The starting design is a 66-residue helical minibinder that lays its third helix along a helix of the target, a GIY-YIG catalytic domain-containing protein from Bacteroidota. Its second helix adds contacts at one end.

Target sequence: MLDAIIKSIKGTAKDINEHIDYPICPGIYAFMLKENSHLNEFGTPNRVLYVGIAKDSLKKRDLGNHFNNKSTGRSTLRRSLGAILKKEFNLTAFSRNGTNSKKEILNYKFNSEGEKLLTEWMNENLIVGYWKDEQSIAYSKLRDFEEDVIKFLKPTLDLDARTKKYNTLANKLDLLREICREQAIANI

Starting design: SREERPERLTEMTHVVLEMNEVELALHIIDRLEAEGGSPEVVQELYRQLTKVYRRVMAERRAAASQ

The two are predicted to dock like this:
């Protein structure tokens, strides 16, 4: 099963804008750096940066959340990328709804111009591939498959508690995200 | 010596963290990483810095509200 999932992710990987009929079914997806792209110490060309799971719809998860300027609060990928690129793009973090609610600070967003720069960077530097769950397997089993993929690929941006131990840069990324959260608090 | 530099950068980081100098600690950890410090040591120092950073920022907010 693991080999089939990896082959599908690699075989479908291309620019988000080159995907024409993005699947609306559950599945596992991965974001990777392009052949000539880099992300500091978090990735060299072709590195798998992020592996995730779509419970209901790959299209909604990847297009609706990750590649959407207004969805940083729903996208761990965007929050992590923004934390890494913060100085380069002069990103300023804010509470998602402007309040000091813990949830809204944890799910911070960036300034409007910064969100555009972040989406532009994603379009220029990332490809995305997936594995479709066409057999409607139990979600708990789908999560087990996701964990196996993460253990094998060791993506540098995954921070989920179940799989964080496979990310050798997790603590550095936590610090970078904490800096964003503290700025979000200060901007209230 | 070159063999002692990563150990000295590690010691400096601990001293600087005890002084609550979060920006200087970050700089030193980045140097340790660039000079080939143990990945395990570097990541543990980032974890410690995150805890200190969170505490320092909370203390500054509490002081400003008084």
């Amino acid at each position: 099963m693991l080999d089939a999932i990896i082959k599908s992710i690699k075989g479908t990987a291309k620019d988000i804008n080159e995907h024409i009929d993005y699947p609306i079914c559950p599945g596992i997806y991965a974001f990777m750096l392009k052949e000539n792209s880099h992300l500091n110490e978090f990735g060299t060309p072709n590195r798998v940066l992020y592996v995730g799971i779509a419970k209901d719809s790959l299209k909604k998860r990847d297009l609706g959340n990750h590649f959407n300027n207004k969805s940083t609060g729903r996208s761990t990928l965007r929050r992590s990328l923004g934390a890494i690129l913060k100085k380069e793009f002069n990103l300023t973090a804010f509470s998602r709804n402007g309040t000091n609610s813990k949830k809204e600070i944890l799910n911070y967003k960036f300034n409007s111009e910064g969100e555009k720069l972040l989406t532009e960077w994603m379009n220029e530097n990332l490809i995305v591939g997936y594995w479709k769950d066409e057999q409607s397997i139990a979600y708990s089993k789908l999560r087990d498959f996701e964990e196996d993929v993460i253990k094998f690929l060791k993506p540098t941006l995954d921070l989920d508690a179940r799989t964080k131990k496979y990310n050798t840069l997790a603590n550095k990324l936590d610090l970078l995200r904490e800096i964003c959260r503290e700025q979000a608090i200060a901007n209230i | 010596s070159r063999e002692e530099r990563p150990e000295r950068l590690t010691e400096m980081t601990h001293v600087v963290l005890e002084m609550n100098e979060v920006e200087l600690a970050l700089h030193i950890i980045d140097r340790l990483e660039a000079e080939g410090g143990s990945p395990e040591v570097v990541q543990e120092l980032y974890r410690q810095l995150t805890k200190v950073y969170r505490r320092v920022m909370a203390e500054r907010r509490a002081a400003a509200s008084q």

At that end, binder D30 and E33 form salt bridges with target K172, while binder Q43 rests against the target loop at T168 and L169. Binder Y46, L49, T50 and Y53 cover the target helix from N171 to E182, and binder R61 reaches target E182 and I185 at the far end. All structures here are computed, and every verdict on binding comes from a predicted score for the interface, not a measurement. Each trial mutates the baseline, meaning the best design so far.

What does R54→K do on the binder's third helix? It scores above the starting design and becomes the baseline. Arginine forms a salt bridge with target E178 but also lies near the positive target R181. Lysine keeps the packing against E178 without either charge interaction, and binder Q43 gains a hydrogen bond to the backbone of target T168. Relief from repulsion may outweigh the lost salt bridge.

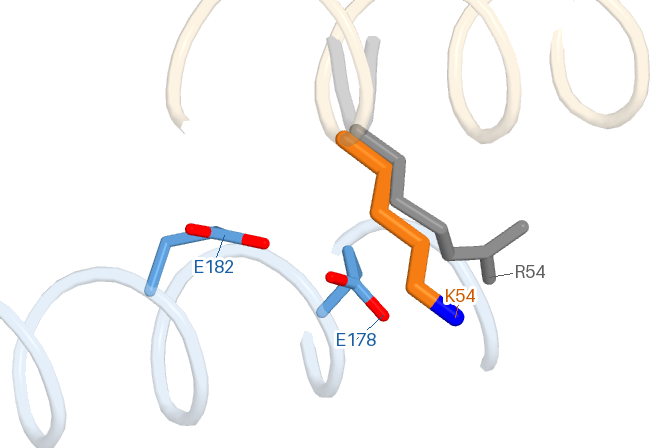
R54→K beside target E178 and E182, with the old side chain in gray, the new one in orange and target residues in blue. Dashes in these pictures mark polar contacts in a single prediction; the text goes by what most predictions agree on, which may be fewer bonds.

How does Q43→D fare, earlier in the same helix? This trial scores below the baseline. Glutamine packs against target T168, L169 and N171 and hydrogen bonds to the backbone of T168, N171 and K172. Aspartate contacts only N171. Although binder Y53 gains contact with target L175, the shorter side chain seems unable to replace glutamine's hold on the loop.

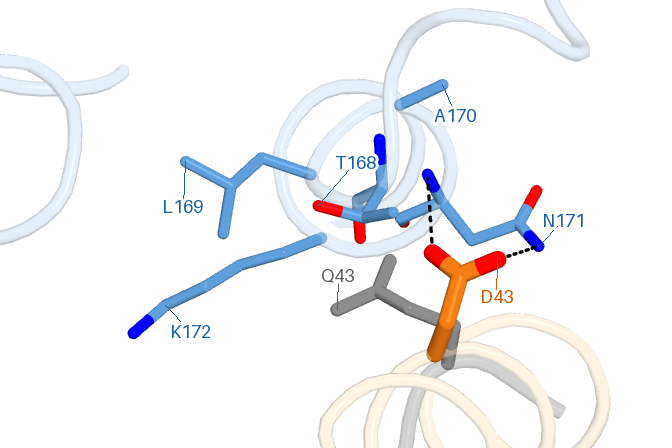
Q43→D with target T168, L169, A170, N171 and K172.

What follows from T50→W, in the middle of the third helix? The variant scores far below the baseline. Threonine sits against target E178, whereas with tryptophan the binder cannot be placed reliably. A plausible reading is that the large ring does not fit between the helices.

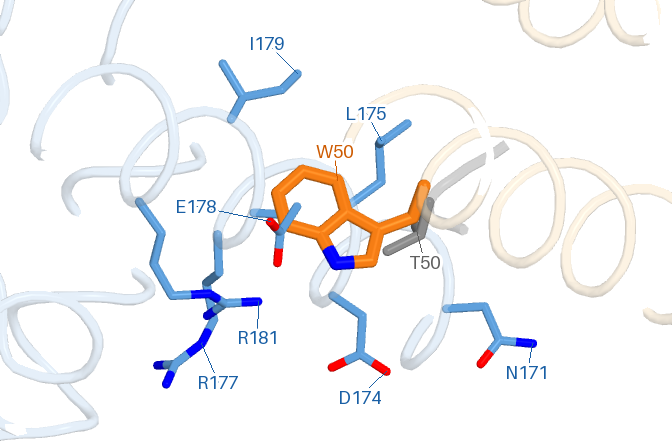
T50→W laid onto the earlier design's pose, with nearby target residues including L175, E178 and I179.

How does Y46→I compare, a turn away? It scores below the baseline. Isoleucine still touches target N171, K172 and L175, but it has no hydroxyl to make tyrosine's hydrogen bond to K172. Binder Q43 also loses its bond to the K172 backbone. Hydrophobic contact alone appears to be an incomplete substitute for tyrosine.

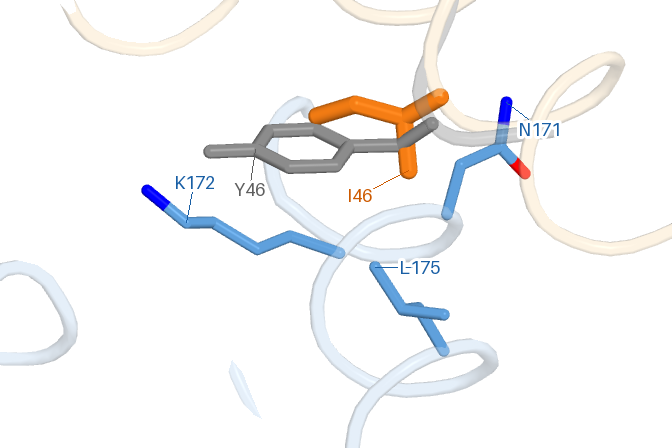
Y46→I beside target N171, K172 and L175.

And Y46→E at the same position? This mutation scores far below the baseline. Tyrosine's contacts with target N171, K172 and L175 disappear, and the binder adopts another pose in which glutamate has no lasting partner. An acid could in principle pair with K172, but this site seems to depend on packing that glutamate supplies poorly.

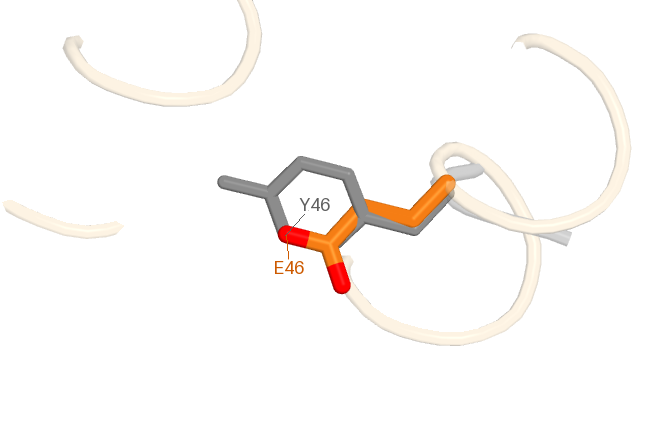
Y46→E with the old binder laid onto the new pose and no target residue near enough to draw.

What happens with R61→D, late in the third helix? The result is far below the baseline. Arginine pairs with target E182 and leans on I185, while the aspartate variant has no dependable pose. Placing a short, negative side chain opposite E182 probably turns attraction into repulsion.

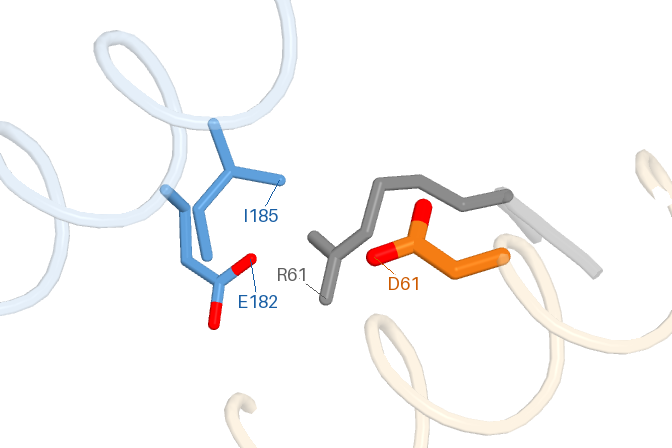
R61→D with target E182 and I185.

Where does Y46→L land? It scores below the baseline. Leucine keeps the packing against target N171 and K172 but loses L175 and the hydrogen bond to K172. Elsewhere, binder L26 picks up target L175, binder R47 leaves target N171, and binder Q43 trades its bond to the target backbone at K172 for one at N167. As with isoleucine, an aliphatic side chain seems to fill tyrosine's role only partly.

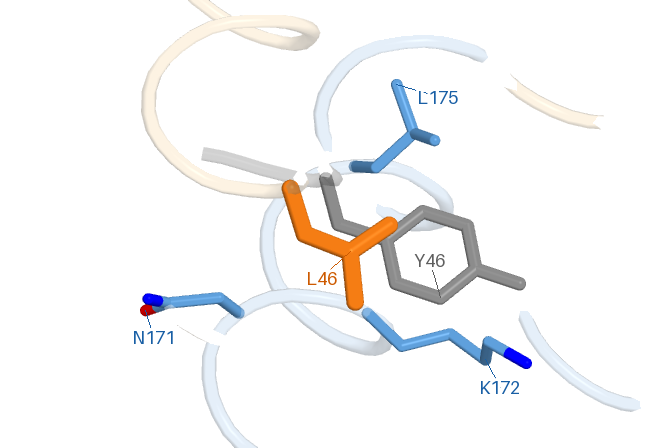
Y46→L beside target N171, K172 and L175.

What is the effect of M57→N on the third helix? The design scores below the baseline. Both side chains rest against target E182, so the contacts alone do not explain the drop. Methionine's longer, nonpolar chain may cover that surface better.

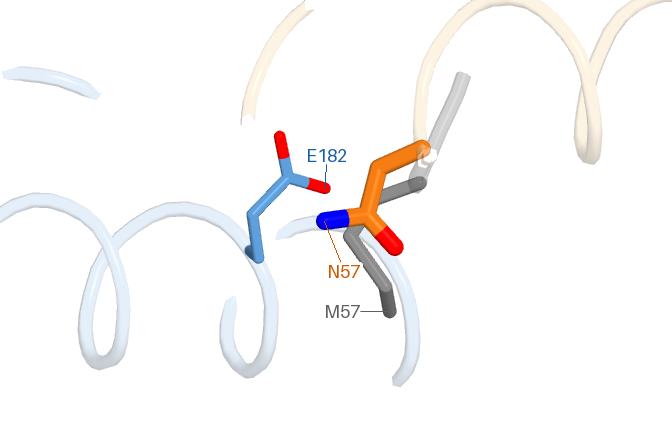
M57→N next to target E182.

How does E33→L play out on the second helix? It scores far above the baseline and is carried forward with K54. Glutamate forms a salt bridge with target K172 but sits near the negative target E41. Leucine gives up the bridge and packs against target E41 and L169. Binder P39 now meets target T168, and binder Q43 bonds to the target backbone at N167 instead of K172.

There are apparent costs: binder D30 comes near the like charge of target E41, binder Y46 loses target L175, and binder R47 loses target N171. The likely lesson is that replacing a conflicted charge with nonpolar packing against the loop more than pays for them.

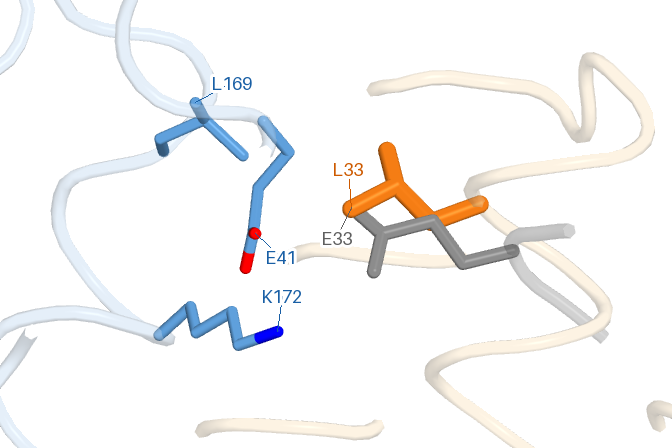
E33→L among target E41, L169 and K172.

What does R61→K do at the other end of the interface? It scores below the new baseline. Lysine preserves the salt bridge with target E182 but lacks arginine's contact with I185. Together with the aspartate result, this suggests that the position benefits from both positive charge and arginine's reach.

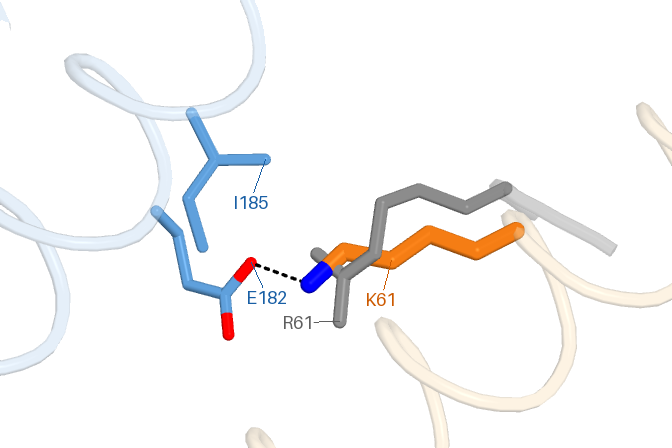
R61→K with target E182 and I185.

Does S1→G, in the loop at the binder's N terminus, change anything? The variant scores below the baseline. Neither residue has a persistent contact with the target, so the interface offers no explanation.

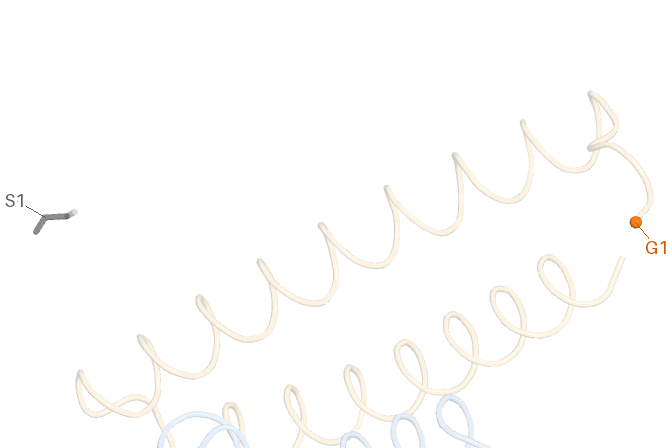
S1→G with the old binder laid onto the new pose and no target residue within drawing range.

What about A63→S, near the end of the third helix? It scores about level with the baseline and is not kept. Neither alanine nor serine engages the target steadily, which fits the lack of change.

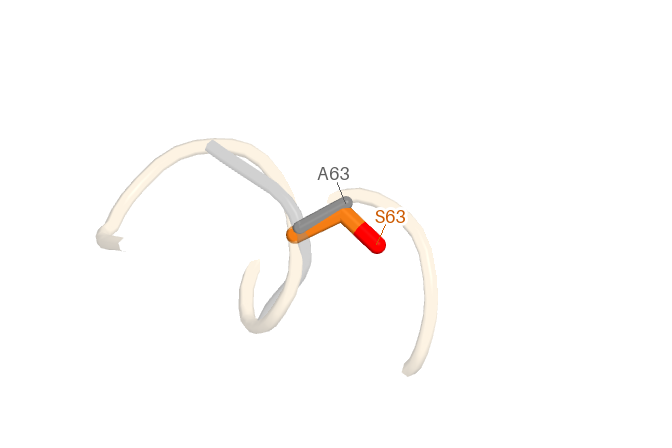
A63→S, with no target residue close enough to show.

How does the design respond to H27→F on the second helix? It scores far below the baseline. Neither side chain makes a stable contact with the target, yet binder L33 loses its packing against target E41 and L169, and binder P39 loses target T168. The effect appears indirect, perhaps through a change in how the binder's helices sit together.

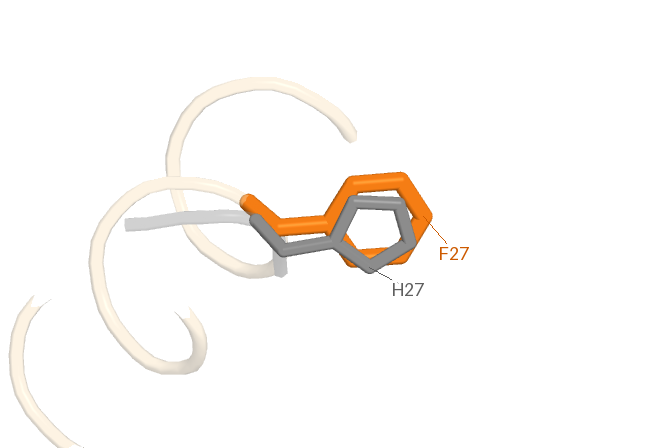
H27→F, with no target residue near enough to draw.

What comes of Q43→V on the third helix? This trial scores below the baseline. Glutamine bonds to the backbone of target N167 and N171 and packs against T168, L169 and N171. Valine holds none of these contacts, and the pose changes. Taken with aspartate, it suggests that both glutamine's length and its hydrogen-bond-donating amide matter.

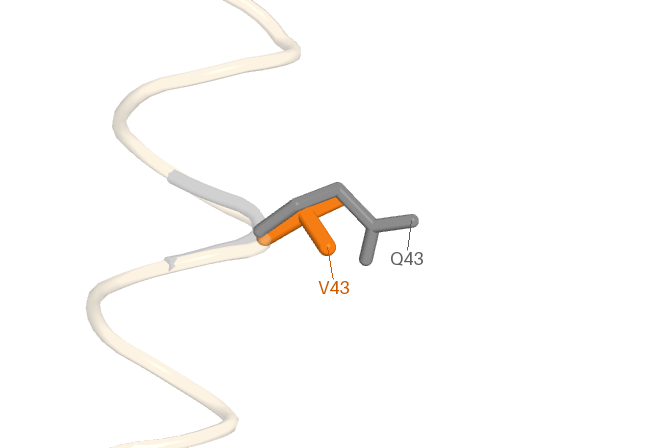
Q43→V with the old binder laid onto the new pose and no target residue close enough to show.

Where does S65→A, at the tip of the third helix, leave the design? Its score is roughly that of the baseline, which stays in place. This position has no regular partner on the target before or after the mutation.

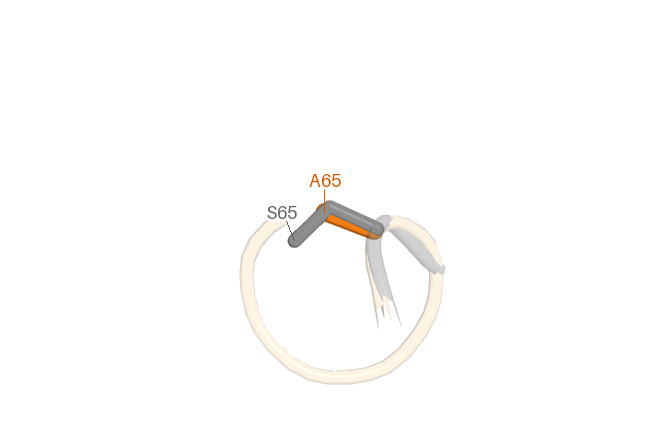
S65→A, with no target residue within drawing range.

How does K54→D fare on the third helix? It scores below the baseline. Lysine lies against target E178, whereas aspartate makes no lasting contact and the binder sits differently. Both lysine and arginine are long and positive, so a short acid may fail to reach E178 or be repelled by it.

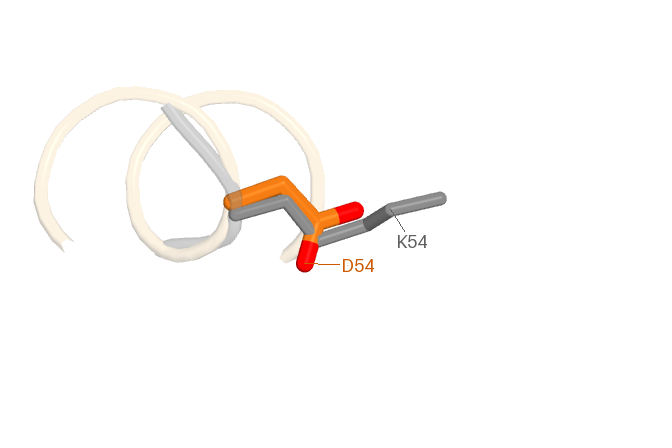
K54→D with the old binder laid onto the new pose and no target residue near enough to draw.

What does E44→Q change, early in the third helix? The score is essentially unchanged, and the mutation is not kept. Both side chains only graze target N171, so the charge here seems to matter little.

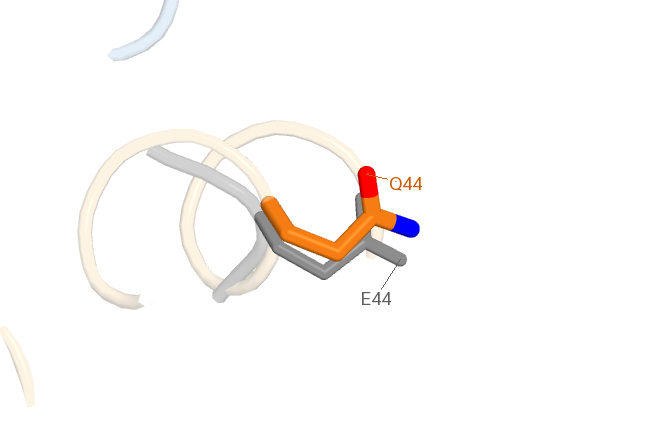
E44→Q, with no target residue close enough to show.

The best design overall carries E33→L/R54→K. It scores far above the starting design, and its interface is predicted with confidence.

Final design: SREERPERLTEMTHVVLEMNEVELALHIIDRLLAEGGSPEVVQELYRQLTKVYKRVMAERRAAASQ

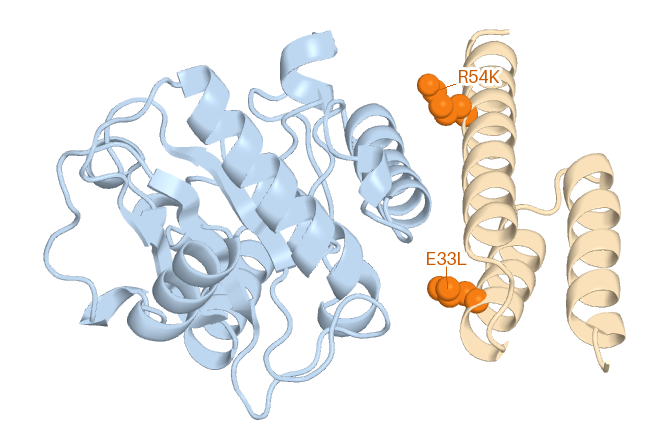
The whole final complex, with the target in pale blue, the binder in pale orange and the side chains from E33→L/R54→K as orange spheres.

Against this target, the predictions favor a binder that holds the loop from N167 to L169 and follows the adjoining helix out to I185. At the loop end, they favor nonpolar leucine at binder position 33, against target E41 and L169, and glutamine at 43 to bond with the target backbone. Binder D30 pairs with target K172 and binder P39 touches target T168, though neither is tested by mutation.

Along the helix, the preferred binder residues are tyrosine at 46 against target N171 and K172, compact threonine at 50 and lysine at 54 against E178, methionine at 57 against E182, and arginine at 61 spanning E182 and I185. Binder L49 and Y53 add packing that is likewise untested. The predictions disfavor acids at binder positions 43, 46, 54 and 61, tryptophan's bulk at 50, and the smaller side chains tried at 43, 46, 57 and 61. They also favor keeping binder H27 and S1, a reminder that a residue without steady target contact is not always free to change.